Designing a minibinder for an HPF/RaiA family protein

The surface this binder covers is a helical face and a proline-rich tail on an HPF/RaiA family ribosome-associated protein from Polaromonas sp. The 75-residue minibinder lays a helix against that face and pairs its first strand with the tail. All structures and binding effects here are model predictions, and experiments might show otherwise.

Target: MQVIFESRQPWLEELREFALRRVRQTTRPLGWLAPRARVRLSHVQGAHNGIDKRCEVELTAEGAGTVVITSIARDWGSALQSALARAVRALLLKLQPPHPPRRTIACQR

Starting binder: GPPSFEARLERLSPRRARLRLRGPREDGRAIFLYAALKWVEIPPFASTLEYRARPYRRDGRDEVLVELTYELKPQ

Structure prediction before any mutation:
């Protein structure tokens, strides 16, 4: 899977391996689509003199096109995971409507 | 016809669960799509995630089995 990492500020380059690892983990079930990803990280001025973390995820796959999702959170893990989860969901919905299982059996042991 | 597959959710221990999806090979795309949607709902702090997908033959029929094994959020 091709993953492109971009940082809007130079001090964010230290997050490259963390971001690449998280993308590959979250997109693991999508290997059959041969998706491509672009992740862009930036700082955003937050409320009360805080700095929020902004993560933009672009996912592209043949047959589904391209989705772009942006998430902002107080930490990089939350921002990245939210953007990735939403991007994967949006991409799959463009591919085809989800179909639920015929039945779901819950086993307590 | 519409895809036909089953889901079974098992609690393996107080901190570990498994979602198992099974159906005919011809419904594999629907099964993989559903599995991917469920995979992204699992929080990343639930470490030791296992994703296993394999074909197999049962009663003369080709089937697909997909298993997601994950840790439950600590309380």
């Amino acid at each position: 899977m091709q993953v492109i990492f971009e940082s809007r500020q130079p001090w964010l380059e230290e997050l490259r391996e963390f971001a690449l690892r998280r993308v590959r983990q979250t997109t693991r079930p999508l290997g059959w689509l041969a998706p491509r990803a672009r992740v862009r990280l930036s700082h955003v001025q937050g409320a009360h003199n805080g700095i929020d973390k902004r993560c933009e995820v672009e996912l592209t796959a043949e047959g589904a096109g391209t989705v772009v999702i942006t998430s902002i959170a107080r930490d990089w893990g939350s921002a990245l995971q939210s953007a990735l989860a939403r991007a994967v969901r949006a991409l799959l919905l463009k591919l085809q409507p989800p179909h639920p299982p015929r039945r779901t059996i819950a086993c307590q042991r | 016809g519409p895809p036909s597959f089953e889901a079974r959710l098992e609690r393996l221990s107080p901190r570990r669960a498994r979602l198992r999806l099974r159906g005919p090979r011809e419904d594999g795309r629907a099964i993989f799509l559903y599995a991917a949607l469920k995979w992204v709902e699992i929080p990343p702090f639930a470490s030791t995630l296992e994703y296993r997908a394999r074909p197999y033959r049962r009663d003369g029929r080709d089937e697909v089995l997909v298993e997601l094994t994950y840790e439950l959020k600590p309380q």

Every swap is in the binder. Each trial is built on, and compared with, the best design so far, called the template.

Trial 1. Strand residue R8 grazes target I105 and C107, while helix residue L37 rests on target R89, L92 and P98. Is a variant with R8T and L37F predicted to at least match the template? Result: Yes, it surpasses it and becomes the template. T8 meets target C107, and F37 adds target L93. The ring plausibly fills this greasy patch better, though either swap could be responsible.

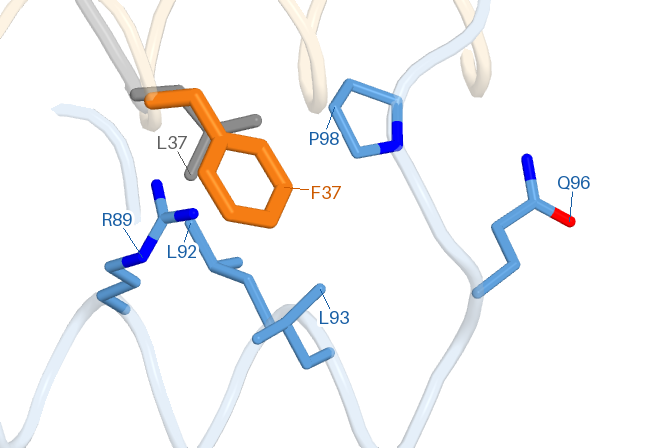
L37F beside target R89, L92, L93 and P98, with the old side chain gray, the new one orange and target residues blue. Throughout, dashed lines are the polar contacts of just the one model drawn; the text follows the consensus of the predictions, so the two can differ.

Trial 2. Helix residue P43 only brushes target Q81. What does P43S do to predicted affinity? Result: It lowers it. Serine comes no closer to Q81, and binder W39 loses its contacts with target Q25 and T26. A small polar side chain probably offers this end of the helix little support.

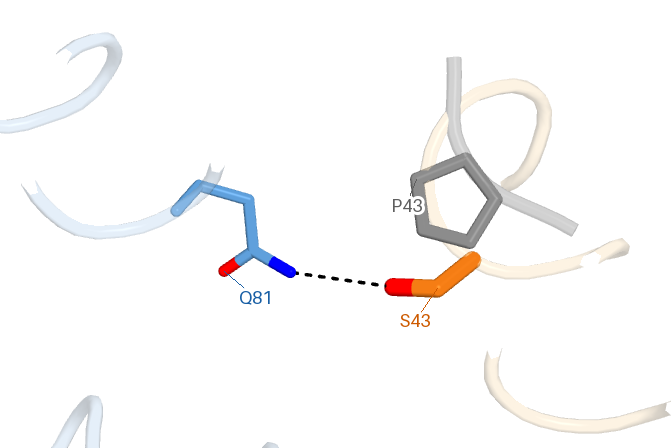
P43S near target Q81.

Trial 3. Loop residue F5 and helix residue Y34 both lie against target P100 and P101, and F5 bonds to the backbone of target R102. Which way does modelled binding move with F5L and Y34F? Result: Sharply downward. No reliable pose emerges. Aromatic rings stack well on proline, so losing the F5 ring may hurt, but so may losing the Y34 hydroxyl.

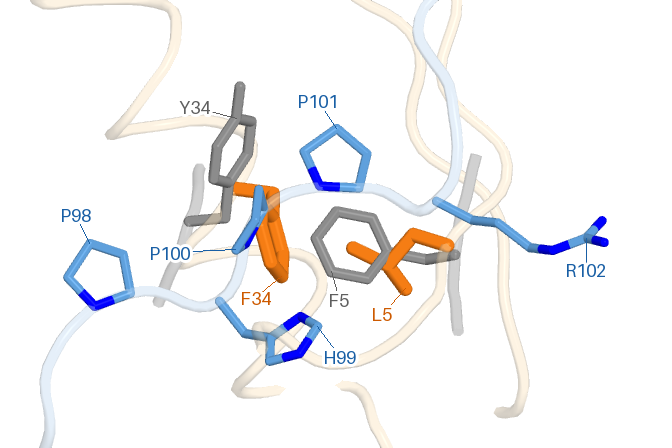
F5L and Y34F laid onto the template's pose, near target P100, P101 and R102.

Trial 4. R11 pairs with the backbone of target C107, and F37 covers target R89, L92, L93 and P98. Do R11L and F37Y hold predicted binding at the template's level or above? Result: No, they fall short. L11 adds target Q108 and R109, and Y37 hydrogen-bonds to the backbone of target L93 and Q96. Those bonds may not repay the cost of stripping water from a hydroxyl, though R11L could be to blame instead.

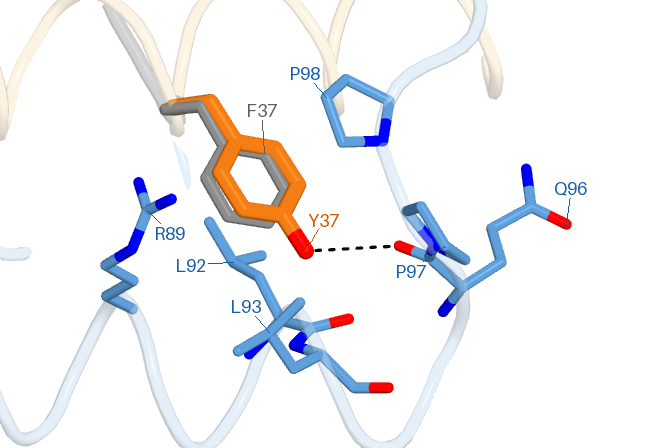
F37Y among target R89, L92, L93, Q96 and P98.

Trial 5. S4 skims target R102, beside the contact F5 makes with the tail prolines. How do S4D and F5W affect computed affinity? Result: They lower it greatly. D4 finds no lasting partner. W5 keeps the contacts of F5, but binder A7 loses target T104 and binder Y34 loses target P100. The larger ring may unsettle its neighbours, although its effect is not isolated.

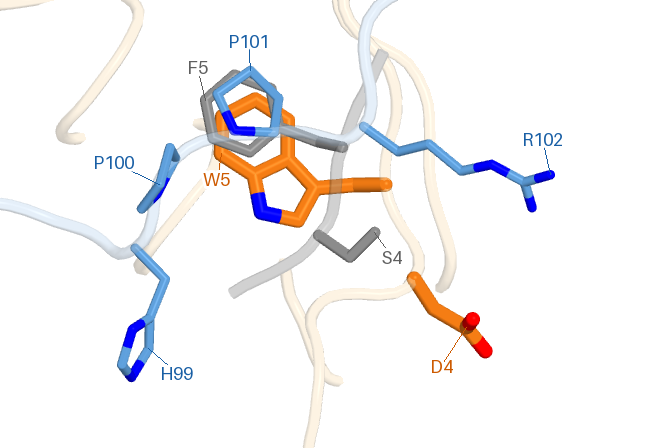
F5W and S4D by target P100, P101 and R102.

Trial 6. Helix residue A36 sits against target P29 and L92. In which direction does A36F send predicted binding? Result: Far downward. The binder no longer has a convincing placement. A phenyl ring probably cannot fit where a methyl group lets the helices approach closely.

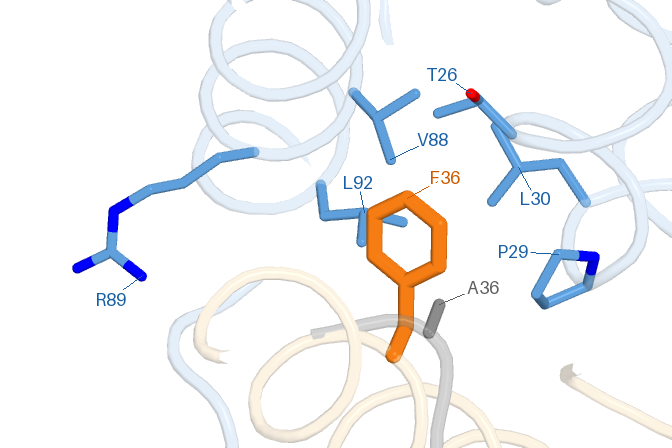
A36F laid onto the template's pose, among target T26, P29, L30, V88 and L92.

Trial 7. P3 touches target H99, and Y51, on the third strand, lies on target R28 and P29 with a backbone hydrogen bond to R28. Does a P3S and Y51I variant keep up with the template in predicted binding? Result: No, it falls far behind, and its pose is uncertain. Losing either the rigid proline or the flat tyrosine face could explain this.

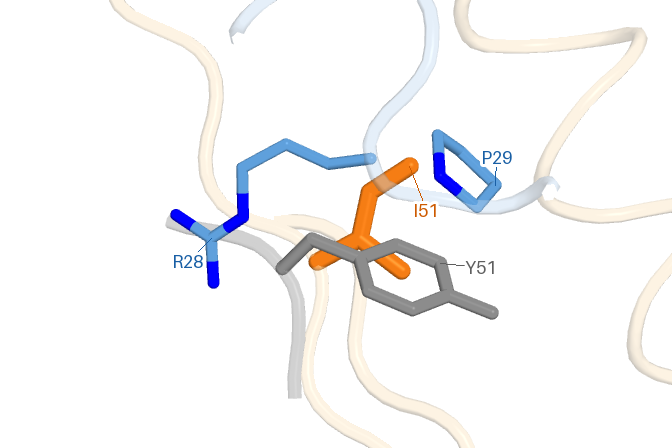
Y51I laid onto the template's pose, beside target R28 and P29.

Trial 8. Helix residue L33 touches target W32, L92 and Q96, while Y51 covers target R28 and P29. What do L33F and Y51H do to modelled affinity? Result: They cut it sharply, leaving no trustworthy pose. Phenylalanine may crowd its site, or the smaller, more polar histidine may cover the target proline poorly.

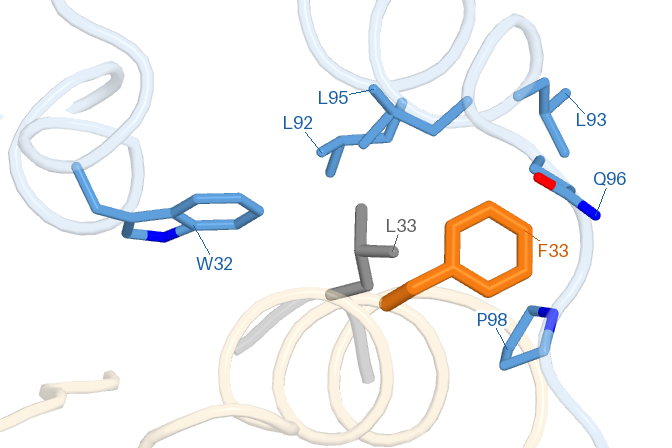
L33F near target W32, L92, L95 and Q96.

Trial 9. Helix residue V40 contacts target A85 and V88. Where does predicted binding go with V40L? Result: Nowhere; it stays about flat, and the template is kept. Leucine retains V88 and trades A85 for target R89, apparently an even exchange of nonpolar contact.

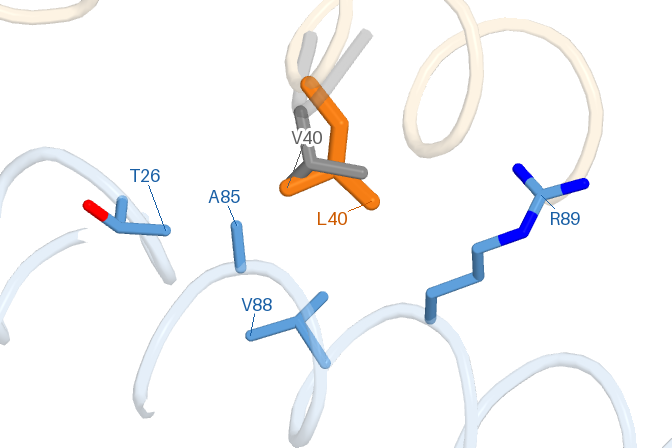
V40L beside target A85, V88 and R89.

Trial 10. P3 leans on target H99, and helix residue F32 on target W32. Are P3F and F32I expected to bind at least as well as the template? Result: No, they fall well short. F3 spreads along target P98 to P101, but binder F5 loses target P100 and its backbone bond to target R102. I32 hardly reaches W32. The new ring may compete with F5, though both swaps could contribute.

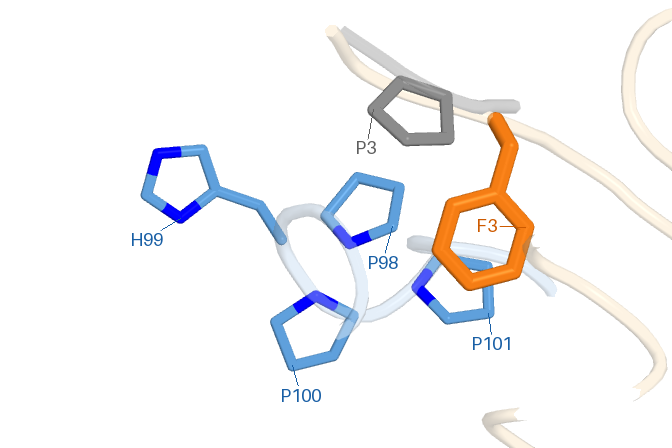
P3F along target P98, H99, P100 and P101.

Trial 11. P3 and F5 together cover target H99 to R102. What effect do P3H and F5W have on predicted affinity? Result: A large drop. H3 makes no stable contact, W5 holds only target P101, and binder Y34 loses target P100. That last loss also appears in trial 5, hinting that tryptophan disturbs the packing around the prolines.

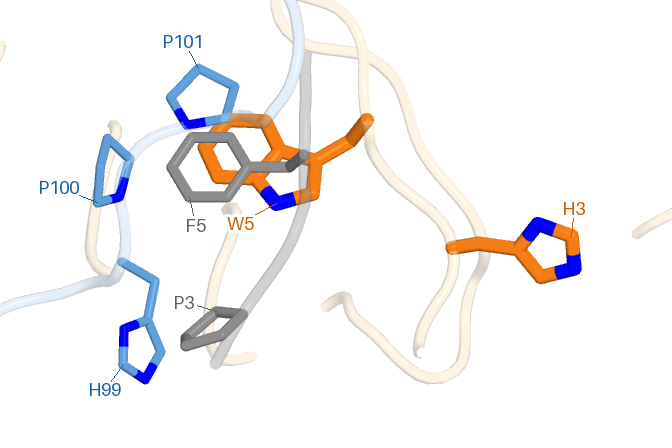
F5W and P3H near target H99, P100 and P101.

Trial 12. V40 sits on target A85 and V88. Which way does V40M shift computed binding? Result: Downward. Methionine keeps both partners and reaches target T26, which binder W39 gives up. The long, flexible chain may displace a useful contact where valine and leucine do not.

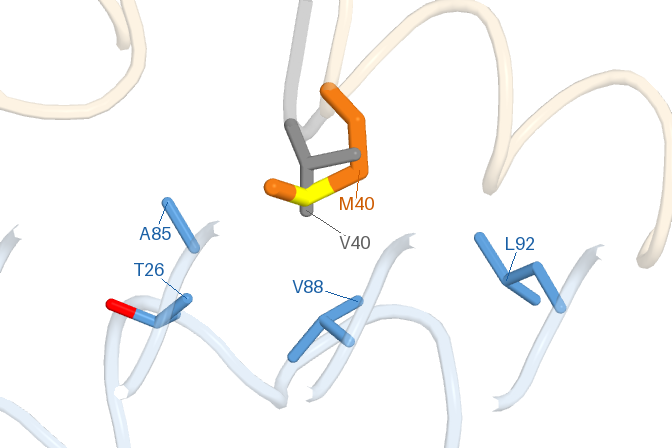
V40M among target T26, A85 and V88.

Trial 13. Helix residue G28 has no regular partner, while L33 meets target W32, L92 and Q96. Does a G28P and L33E variant equal or beat the template in the prediction? Result: No, it is far weaker, with no dependable pose. Proline may distort the helix, or glutamate may put a charge against nonpolar surface.

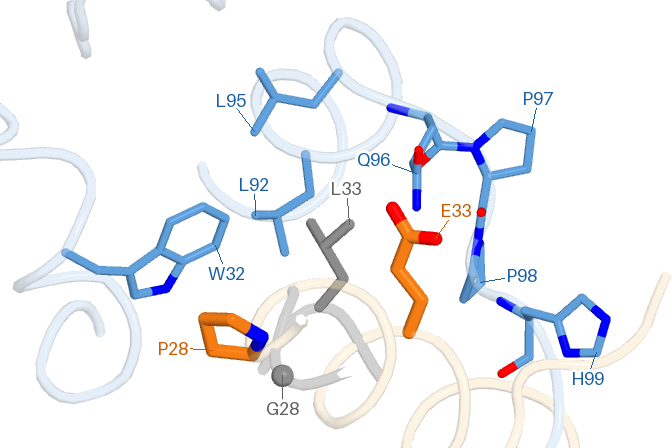
L33E and G28P laid onto the template's pose, near target W32, L92, L95 and Q96.

Trial 14. P43 makes only glancing contact with target Q81. What does P43L do to expected affinity? Result: It raises it greatly, and this variant becomes the template. L43 settles on target Q25 and T26, while binder W39 shifts from target T26 to R28. Leucine likely buries surface that neither proline nor serine reaches.

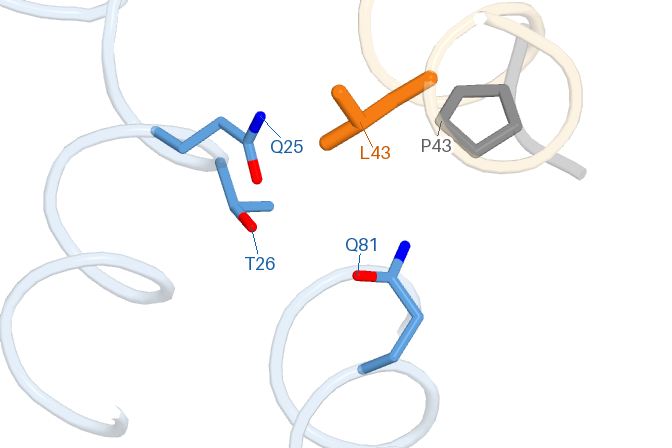
P43L by target Q25, T26 and Q81, with the old binder laid onto the new pose.

Trial 15. T8 lightly touches target I105 and C107, and A36 nestles against target P29 and L92. In which direction do T8D and A36V move modelled binding? Result: Steeply downward, and the placement becomes unreliable. Given trial 6, even valine may be too large at 36, but aspartate is also a poor strand former.

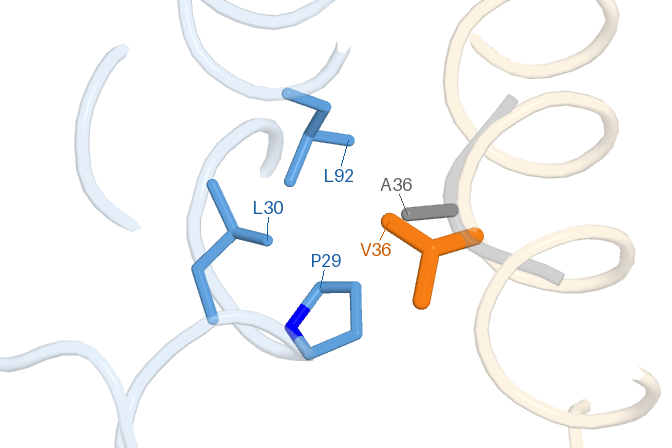
A36V beside target P29, L30 and L92.

Trial 16. Helix residue W39 hydrogen-bonds to the backbone of target Q25 and covers target R28 and P29. Does W39I preserve or improve predicted binding? Result: No, it falls short. Isoleucine touches target T26 and P29 but cannot make that bond, and binder F37 loses target R89, L92 and L93. The indole seems to help seat the whole helix.

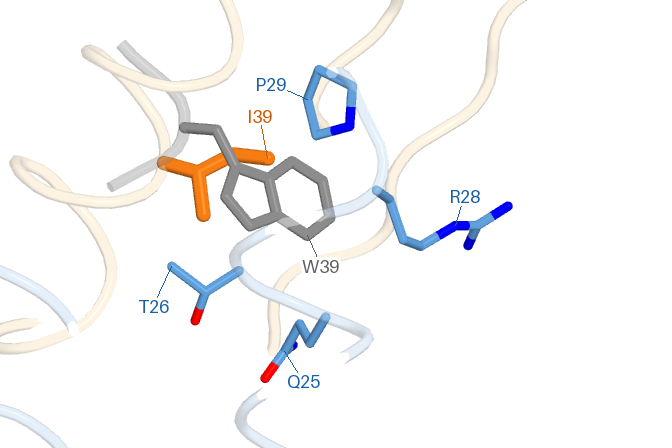
W39I near target Q25, T26, R28 and P29.

Trial 17. Strand residue E10 contacts target C107 and R109, and L43 contacts target Q25 and T26. How do E10Q and L43F change computed affinity? Result: They reduce it greatly. Q10 bonds to the backbone of R109 but leaves C107, while F43 exchanges T26 for target R22 and Q81. The ring may be too bulky, or the lost negative charge may matter beside the arginine.

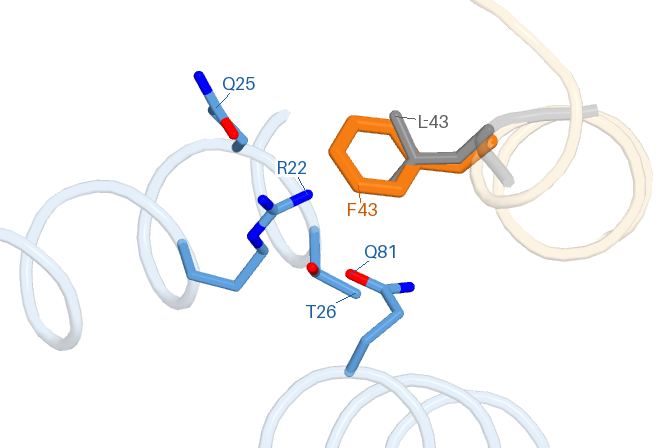
L43F among target R22, Q25, T26 and Q81.

Trial 18. The binder's own R22, on its second strand, makes no lasting contact with the target. Where does predicted binding go with R22A? Result: It stays about level, and the template is kept. Alanine has no partner either, as suits a position away from the interface. Binder S4 and E6 gain polar contacts with target R102, without evident benefit.

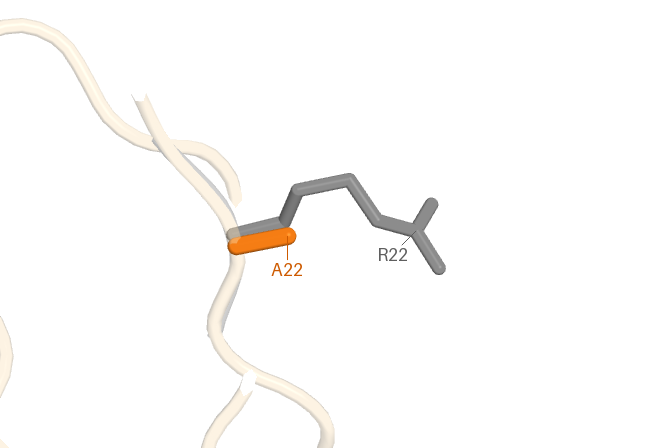
R22A, with no target residue close enough to draw.

Trial 19. F32 rests on target W32, and L33 touches target W32, L92, L95 and Q96. Is a variant with F32K and L33V predicted to be at least as good as the template? Result: Yes, it surpasses it and becomes the template. Both new residues contact only W32, and binder E6 gains a salt bridge to target R102. Lysine can lie along an indole ring, but the contacts do not clearly explain the gain, and neither swap is tested alone.

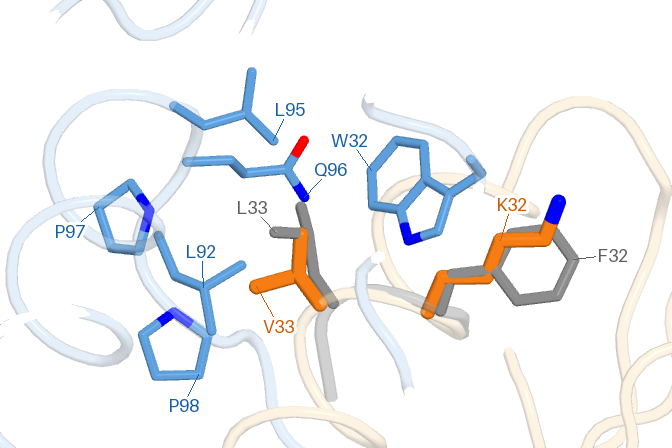
L33V and F32K near target W32, L92, L95 and Q96.

The best design is that of trial 19, carrying R8T, F32K, L33V, L37F and L43 in place of P43. It has a confidently modelled interface and is predicted to bind far better than the start.

Final binder: GPPSFEATLERLSPRRARLRLRGPREDGRAIKVYAAFKWVEILPFASTLEYRARPYRRDGRDEVLVELTYELKPQ

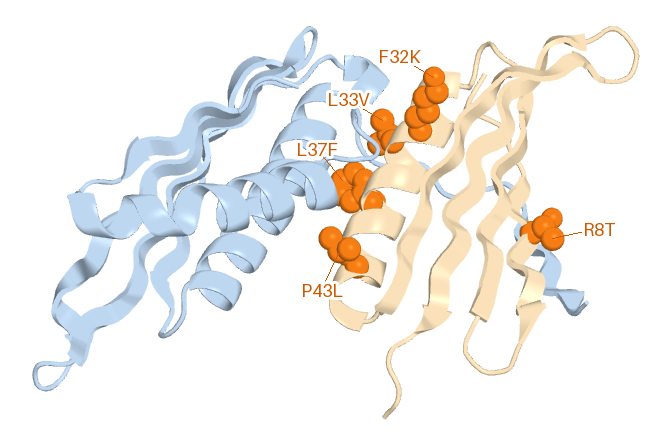
The final complex, with the target pale blue, the binder pale orange and the changed side chains as orange spheres.

Against this target, the predictions favor a closely fitted binder helix. Single swaps give the clearest guidance: a small alanine at 36 against target P29 and L92, tryptophan at 39 bonding to target Q25, valine or leucine at 40 on target V88, and leucine at 43 on target Q25 and T26. Paired swaps suggest, less firmly, phenylalanine at 37 on the patch around target L92 and L93, lysine and valine at 32 and 33 beside target W32, and tyrosine at 51 over target R28 and P29.

Along the target's tail, the predictions favor keeping binder P3, F5 and Y34 around target H99 to P101, with backbone pairing through binder positions 7, 9 and 11 and an acidic E6 beside target R102 and R103. They argue against bulk at 36, isoleucine at 39, methionine at 40 and serine at 43. Every tested change to P3, F5 or Y51 also fares badly, though always alongside another swap. Extra contacts alone do not ensure better predicted binding, especially when a new side chain takes them from a neighbour.